# A nanobody against a bacterial SpoVG family protein

The starting design was a 119-residue nanobody modelled against a bacterial SpoVG family protein.

Target: MSELVVSEIQIIPVKPKDGLVAFASCIINNQLYLGSIAIYTSPSSPLGYRLAYPSRTLNNGTRISIAHPINKEAGFAIQKQIVEQYLKLMEESKW

Starting nanobody: QVQLVESGGGLVQAGGSLRLSCGASGTTSKFPLMGWYRQASGKQRELVASILILGETFYADSVKGRFTISRDNAKNTVYLQMNSLKPEDTAVYYCKASDFSGSSPNEYWGQGTQVTVSS

Predicted structure:
Amino acid sequence: MSELVVSEIQIIPVKPKDGLVAFASCIINNQLYLGSIAIYTSPSSPLGYRLAYPSRTLNNGTRISIAHPINKEAGFAIQKQIVEQYLKLMEESKW
Amino acid sequence: QVQLVESGGGLVQAGGSLRLSCGASGTTSKFPLMGWYRQASGKQRELVASILILGETFYADSVKGRFTISRDNAKNTVYLQMNSLKPEDTAVYYCKASDFSGSSPNEYWGQGTQVTVSS
């Protein structure tokens, strides 16, 4: 199994709206920048948070993905590290 | 190994109150999500309330305004204050916690505590 390395995580909290609480970016495997990740609170998600990966809307209204994990292991690795960093930031900023 | 232990259940008359507690042991892990589910005899388990580690709360429509979920992160403990209890609240109440340990999300469940509301 290949190791997915997530680093250089940046979190930009936003005023909560419709579950959205922050945007994130990171470096994948020290080689690929992945930006514009949205962090949502989601009570239906197993961990209470979900990520929305960057996409664009075509002129005909169709959405296409710009970047996303292609399997559950990669998806969880990114989610875990992004959400952990978000929670650390928000705990520190409470004061 | 993580263990969740519920307490505070029992028999109470309609209109009464109970406070459930659920403590987690066997870990230093933080739980991004904790919550309470219930299962009445012959029915499927349903969400009652959940709470995120930062304090945001979510409630089933049937309990809004009557139940209050809270947590003490230092003790890894979640609480459910149940007021204005009704006979339809009778169920086994289960504590749930989730974490990021391992290579996939983990969910942990308590053994359940019985709540019985008599008319």

Residues are numbered sequentially along each chain, not by an antibody scheme. All structures and binding outcomes here were computed rather than measured.

The binder lay across the target's P43–G48 loop, the flanking strand residues T41 and Y49, and a helical face running from F76 to M90. In CDR1, P32 met target L87 and L33 rested against the loop. In CDR2, L52, E56 and F58 covered the strands and loop, while I53 and L54 reached the helix. In CDR3, S98 hydrogen-bonded to the loop backbone, and F100 and P105 sat between loop and helix.

Each design was compared with its parent, the best one up to that point.

## 1. P32I and F58L

The double variant's predicted affinity for the target increased. In CDR1, I32 touched target L47, whereas proline had touched L87. In CDR2, L58 kept phenylalanine's contact with target P43 and added S44, while binder S50 gained a hydrogen bond to the P43 backbone. A closer fit around the loop may explain the gain, though neither swap was isolated. Both were carried forward.

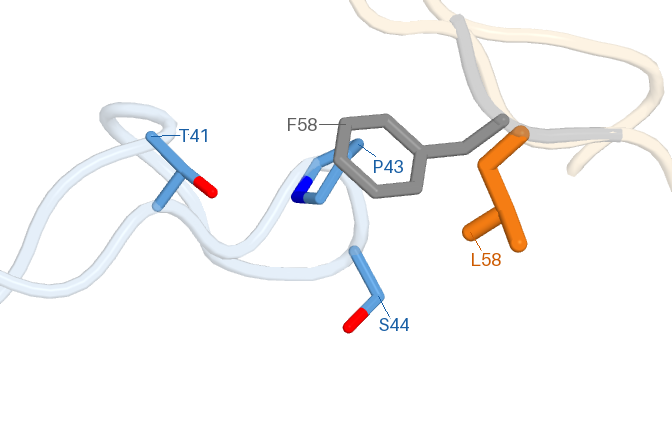
F58L near target T41, P43 and S44, with the old side chain gray, the new one orange and target residues blue. Throughout, dashed lines are the polar contacts of just the one model drawn; the discussion ignores those that don't recur across predictions.

## 2. L33M and P105R

These swaps left the binder a much weaker one in the prediction, with no reliable placement on the target. L33 had rested against target P46 and L47, and P105 against target L47 and F76. A flexible methionine or a charged arginine could have disturbed that nonpolar fit.

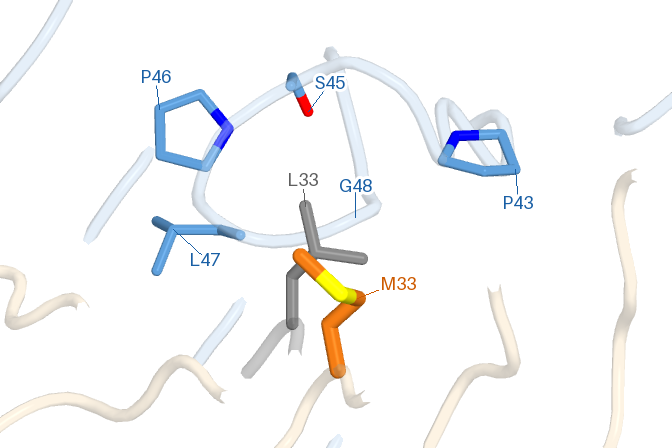
L33M beside target P43, P46, L47 and G48.

## 3. L58Y

L58Y was a predicted gain for binding and was kept. Tyrosine touched target P43 and S44, as leucine had. The binder's framework L47 also reached target S44, and binder K96 gained a hydrogen bond to the target's P46 backbone. An aromatic ring with a polar tip plausibly suited this proline–serine stretch.

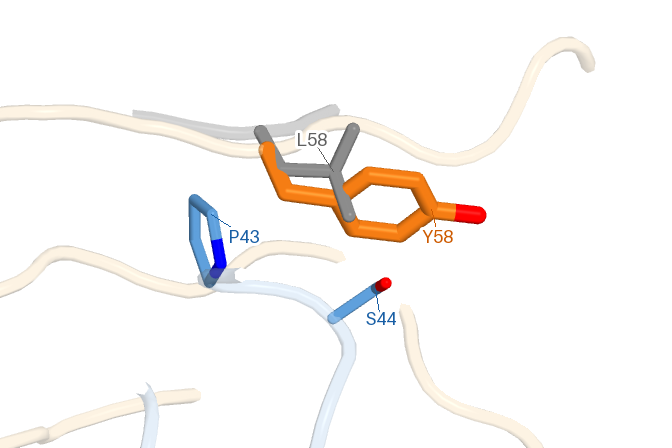
L58Y beside target P43 and S44.

## 4. K96Y and F100R

Following these CDR3 swaps, the modelled complex showed severely impaired binding. Y96 touched target P46 but lacked lysine's hydrogen bond. F100 had nestled among target L47, F76, Q79, K80 and V83. Arginine hydrogen-bonded to the target's L47 and Y49 backbones but lost F76, K80 and V83, suggesting that polar bonds were a poor substitute for the ring.

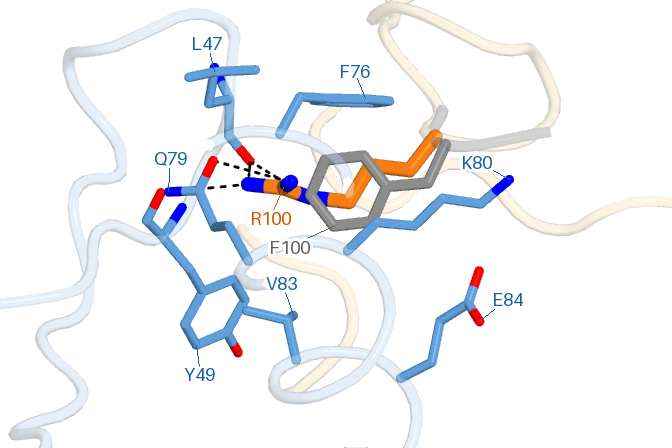
F100R among target L47, Y49, F76, Q79, K80 and V83.

## 5. E56Y and E107V

By the model's reckoning, this variant was a far weaker binder than the parent. E56 had hydrogen-bonded to target T41 and touched P43. Tyrosine lay against target P16, V21 and T41 without that bond, and binder K96 lost its backbone bond too. Position 107 only grazed target P46 either way, making the swap at 56 the likelier cause.

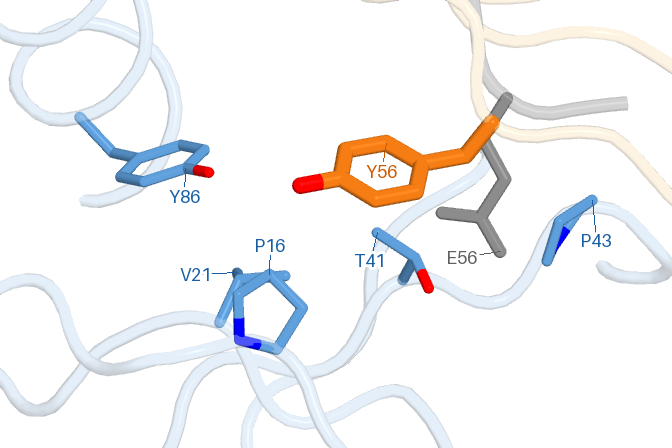
E56Y near target P16, V21, T41 and P43.

## 6. I53N and S101K

The variant's computed affinity decreased sharply. I53 had leaned on target L87, whereas the polar asparagine only brushed L87 and Y49. Position 101 stayed marginal, but lysine put a positive charge near target K80. Lost hydrophobic contact, charge repulsion or both may have been responsible.

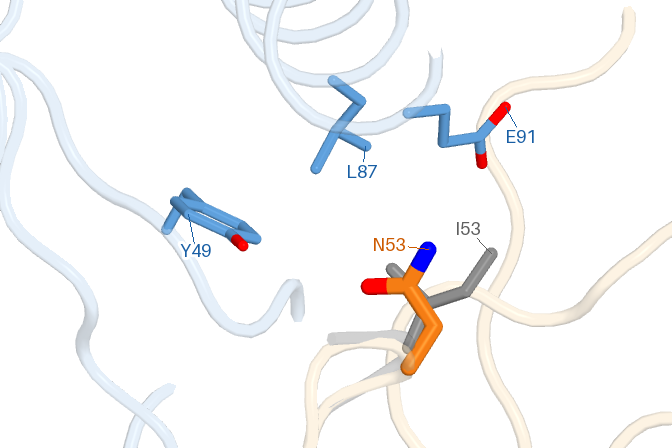
I53N near target Y49, L87 and E91.

## 7. L52T

L52T left the nanobody a weaker predicted binder. Leucine had spanned target T41, P43, G48 and Y49, and the shorter threonine no longer reached T41. Neighbouring contacts shifted, and binder K96 lost its backbone bond. Leucine's nonpolar bulk probably filled this spot better.

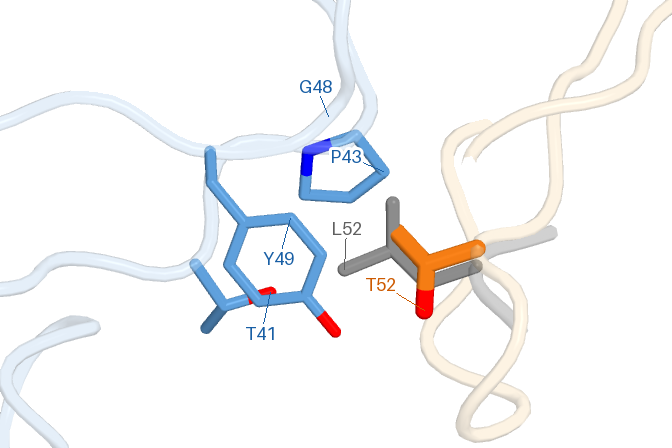
L52T among target T41, P43, G48 and Y49.

## 8. L52H and S103P

This pair was a large predicted loss for binding, and the model could not settle on a pose. Histidine put a polar ring where L52 had fitted against the target's strands and loop. S103 had only skimmed target F76, but proline could have altered the shape of CDR3, so either swap may have contributed.

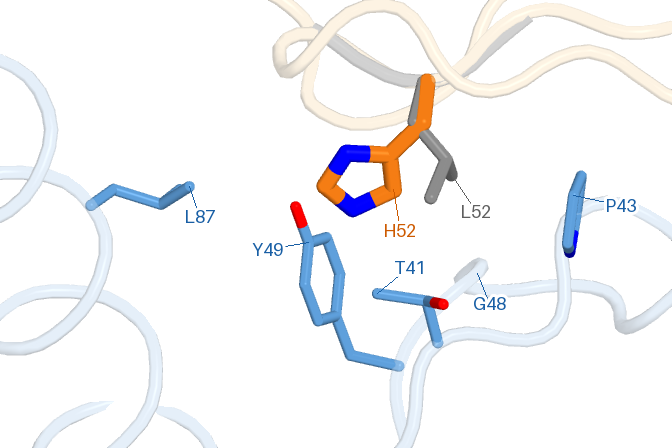
L52H laid onto the parent's pose, near target T41, P43, G48 and Y49.

## 9. L54V

Following L54V, the modelled complex showed greatly impaired binding. Leucine had sat against Y86, L87 and M90 on the target helix, while valine only grazed target Y49, L87 and M90. Shorter and branched next to the backbone, it apparently could not fill this hydrophobic patch.

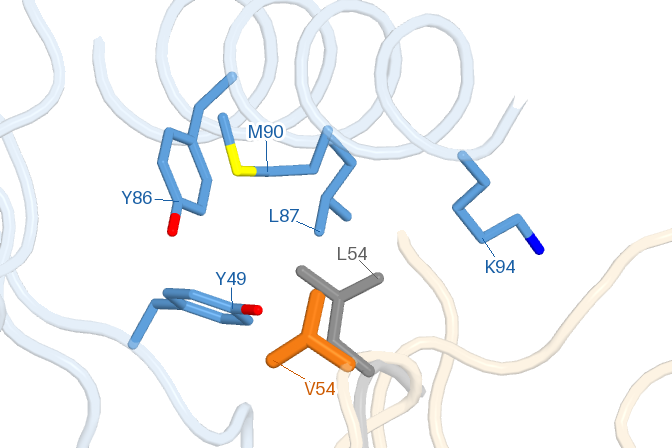
L54V facing target Y49, Y86, L87 and M90.

## 10. I53Y and S103Y

By the model's reckoning, this variant bound about as well as the parent, which was retained. Y53 preserved isoleucine's contact with target L87 and added a hydrogen bond to E91, while Y103, like serine, hardly met target F76. The new bond may have offered little over bonding to water.

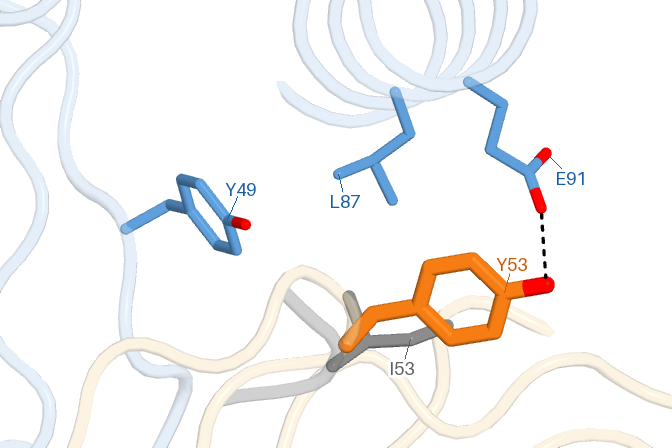
I53Y near target Y49, L87 and E91.

## 11. L33I and E107Q

The variant's predicted affinity increased, and both swaps were carried forward. I33 kept leucine's contacts with target P43 and L47 but let go of P46, and binder K96 lost its bond to that residue's backbone. Q107 removed a charge while remaining at the fringe of target P46. The contacts did not explain the gain.

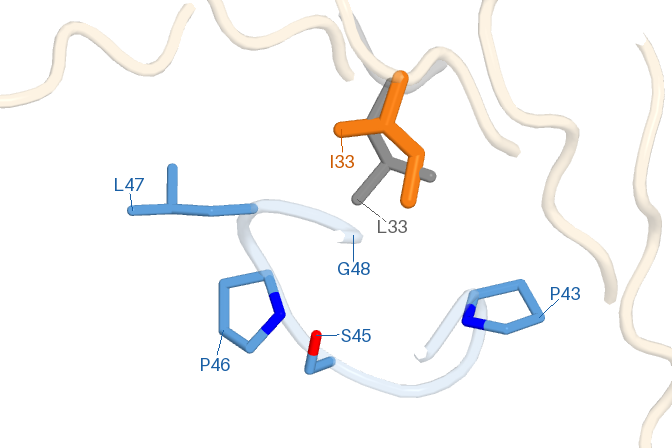
L33I beside target P43, P46, L47 and G48.

## 12. I53N and G102V

These swaps left a far weaker binder in the model. This time N53 touched target L87 and hydrogen-bonded to Y49. Valine lost the backbone hydrogen bond that G102 had made to target K80. Binder F100 also lost its K80 bond and its contact with target F76, hinting that CDR3 relied on glycine's flexibility, though asparagine may have shared the blame.

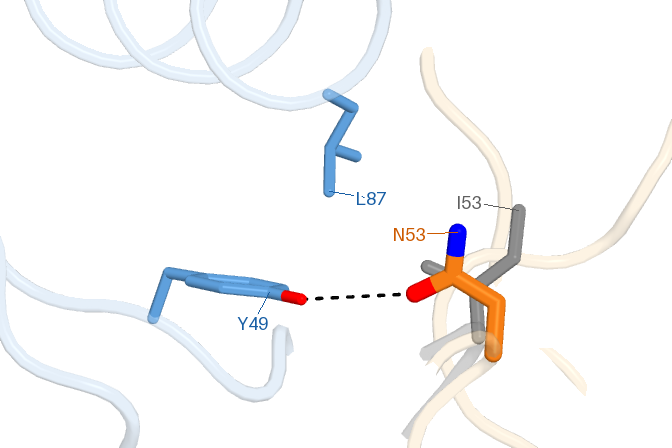
I53N beside target Y49 and L87.

## 13. L54I and F100N

The pair was a heavy predicted loss for binding. Unlike leucine, I54 made only glancing contacts, including with target Y86 and L87. N100 held on to target K80 but gave up L47, F76, Q79 and V83. Both hydrophobic patches were thus left poorly covered, a likely reason for the drop.

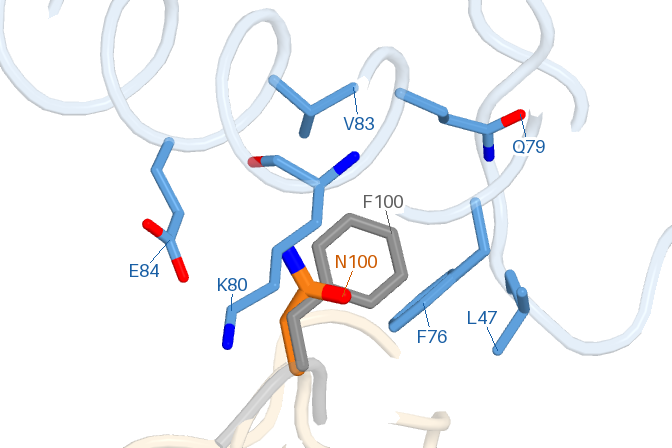
F100N among target L47, F76, Q79, K80 and V83.

## 14. S50K and S103R

Following these swaps, predicted binding was badly impaired and no dependable pose emerged. S50 had hydrogen-bonded to the target's P43 backbone, where a long lysine may not have fitted. Arginine added a further positive charge at a position that had scarcely reached target F76.

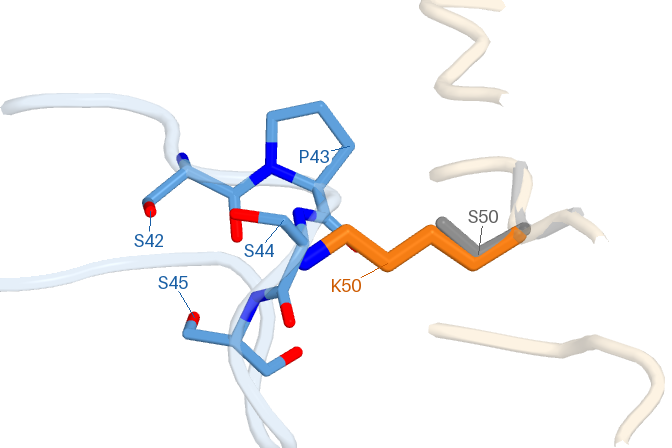
S50K laid onto the parent's pose, beside target S42, P43, S44 and S45.

## 15. E56R and S98A

By the model's reckoning, this variant was much weaker than the parent, and its placement was uncertain. E56 had hydrogen-bonded to target T41, and S98 to the target's P46 backbone. Arginine reversed the first residue's charge and alanine removed the second's hydroxyl, plausibly costing both bonds.

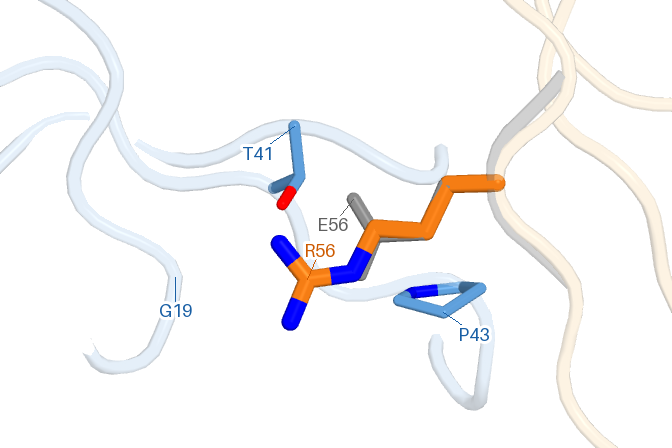
E56R laid onto the parent's pose, near target G19, T41 and P43.

## 16. I32E and L54I

The variant's computed affinity fell steeply, with no trustworthy pose. Glutamate put a charge where I32 had touched the nonpolar target L47. Isoleucine, branched near the backbone like valine, again replaced the leucine that had covered target Y86, L87 and M90. Either mismatch could have mattered.

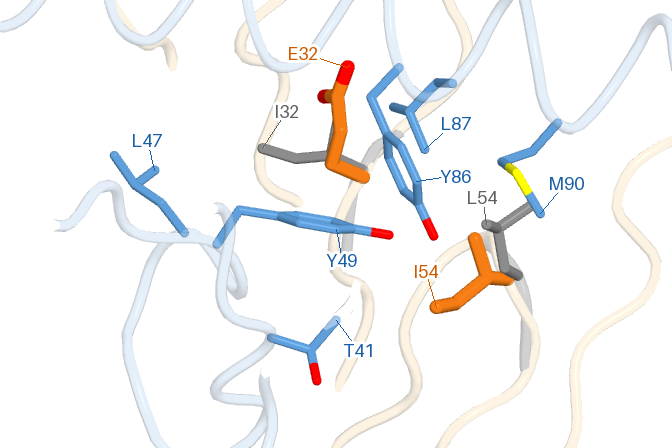
L54I and I32E laid onto the parent's pose, near target L47, Y86, L87 and M90.

## 17. S50V and S104E

These swaps left the nanobody a much weaker predicted binder. V50 touched target P43 but lacked serine's hydrogen bond, and binder I33 and L52 both lost contact with P43. Position 104 remained peripheral to target F76. Losing the hydroxyl probably loosened the hold on the loop, although the added charge was not tested separately.

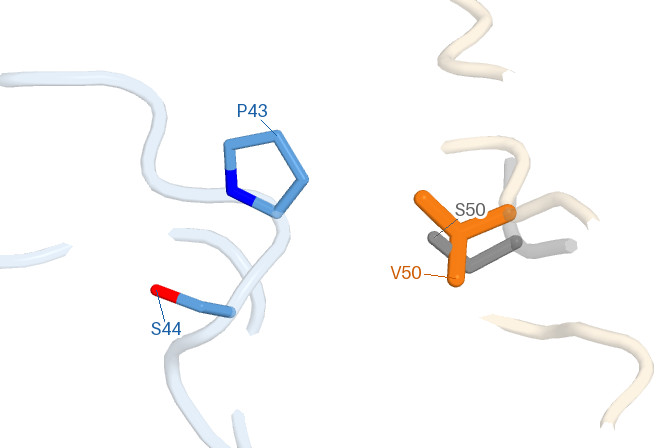
S50V beside target P43 and S44.

## The final design and what the target wants

Design 11 was the best overall, carrying P32I, L33I, F58Y and E107Q relative to the start. It was predicted to bind far better than the starting nanobody, with a confidently modelled interface.

Final nanobody: QVQLVESGGGLVQAGGSLRLSCGASGTTSKFIIMGWYRQASGKQRELVASILILGETYYADSVKGRFTISRDNAKNTVYLQMNSLKPEDTAVYYCKASDFSGSSPNQYWGQGTQVTVSS

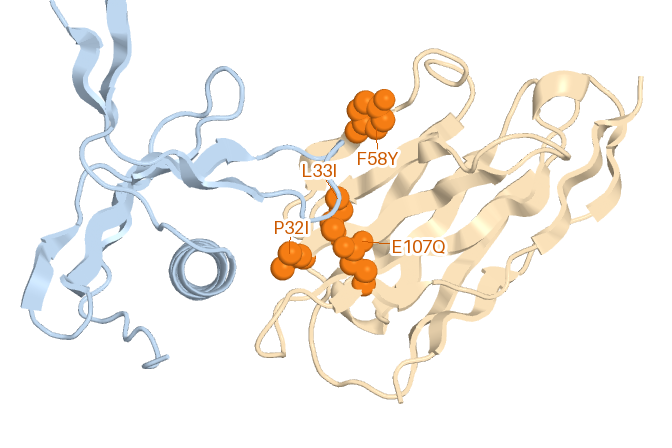
The final complex, with the target pale blue, the binder pale orange and side chains that differ from the start as orange spheres.

The predictions favored hydrophobic cover for the target helix: leucine at binder 54 against Y86, L87 and M90, and phenylalanine at binder 100 between target L47, F76 and V83. Isoleucine or tyrosine could serve at binder 53, beside target L87.

Around the target loop, they favored binder I32, I33, L52, Y58 and P105 for close contact. The best design also kept hydrogen bonds from binder S50 and S98 to the loop backbone, from E56 to target T41, and from the F100 and G102 backbones to target K80.

The clearest things to avoid were valine at binder 54 and threonine at 52, each predicted to weaken binding on its own. Evidence from paired swaps, and so less certain, argued against isoleucine at 54, polar or charged replacements at 32, 52, 100 and 105, asparagine at 53, a side chain at 102, and giving up the hydrogen-bonding side chains at 50, 56 and 98.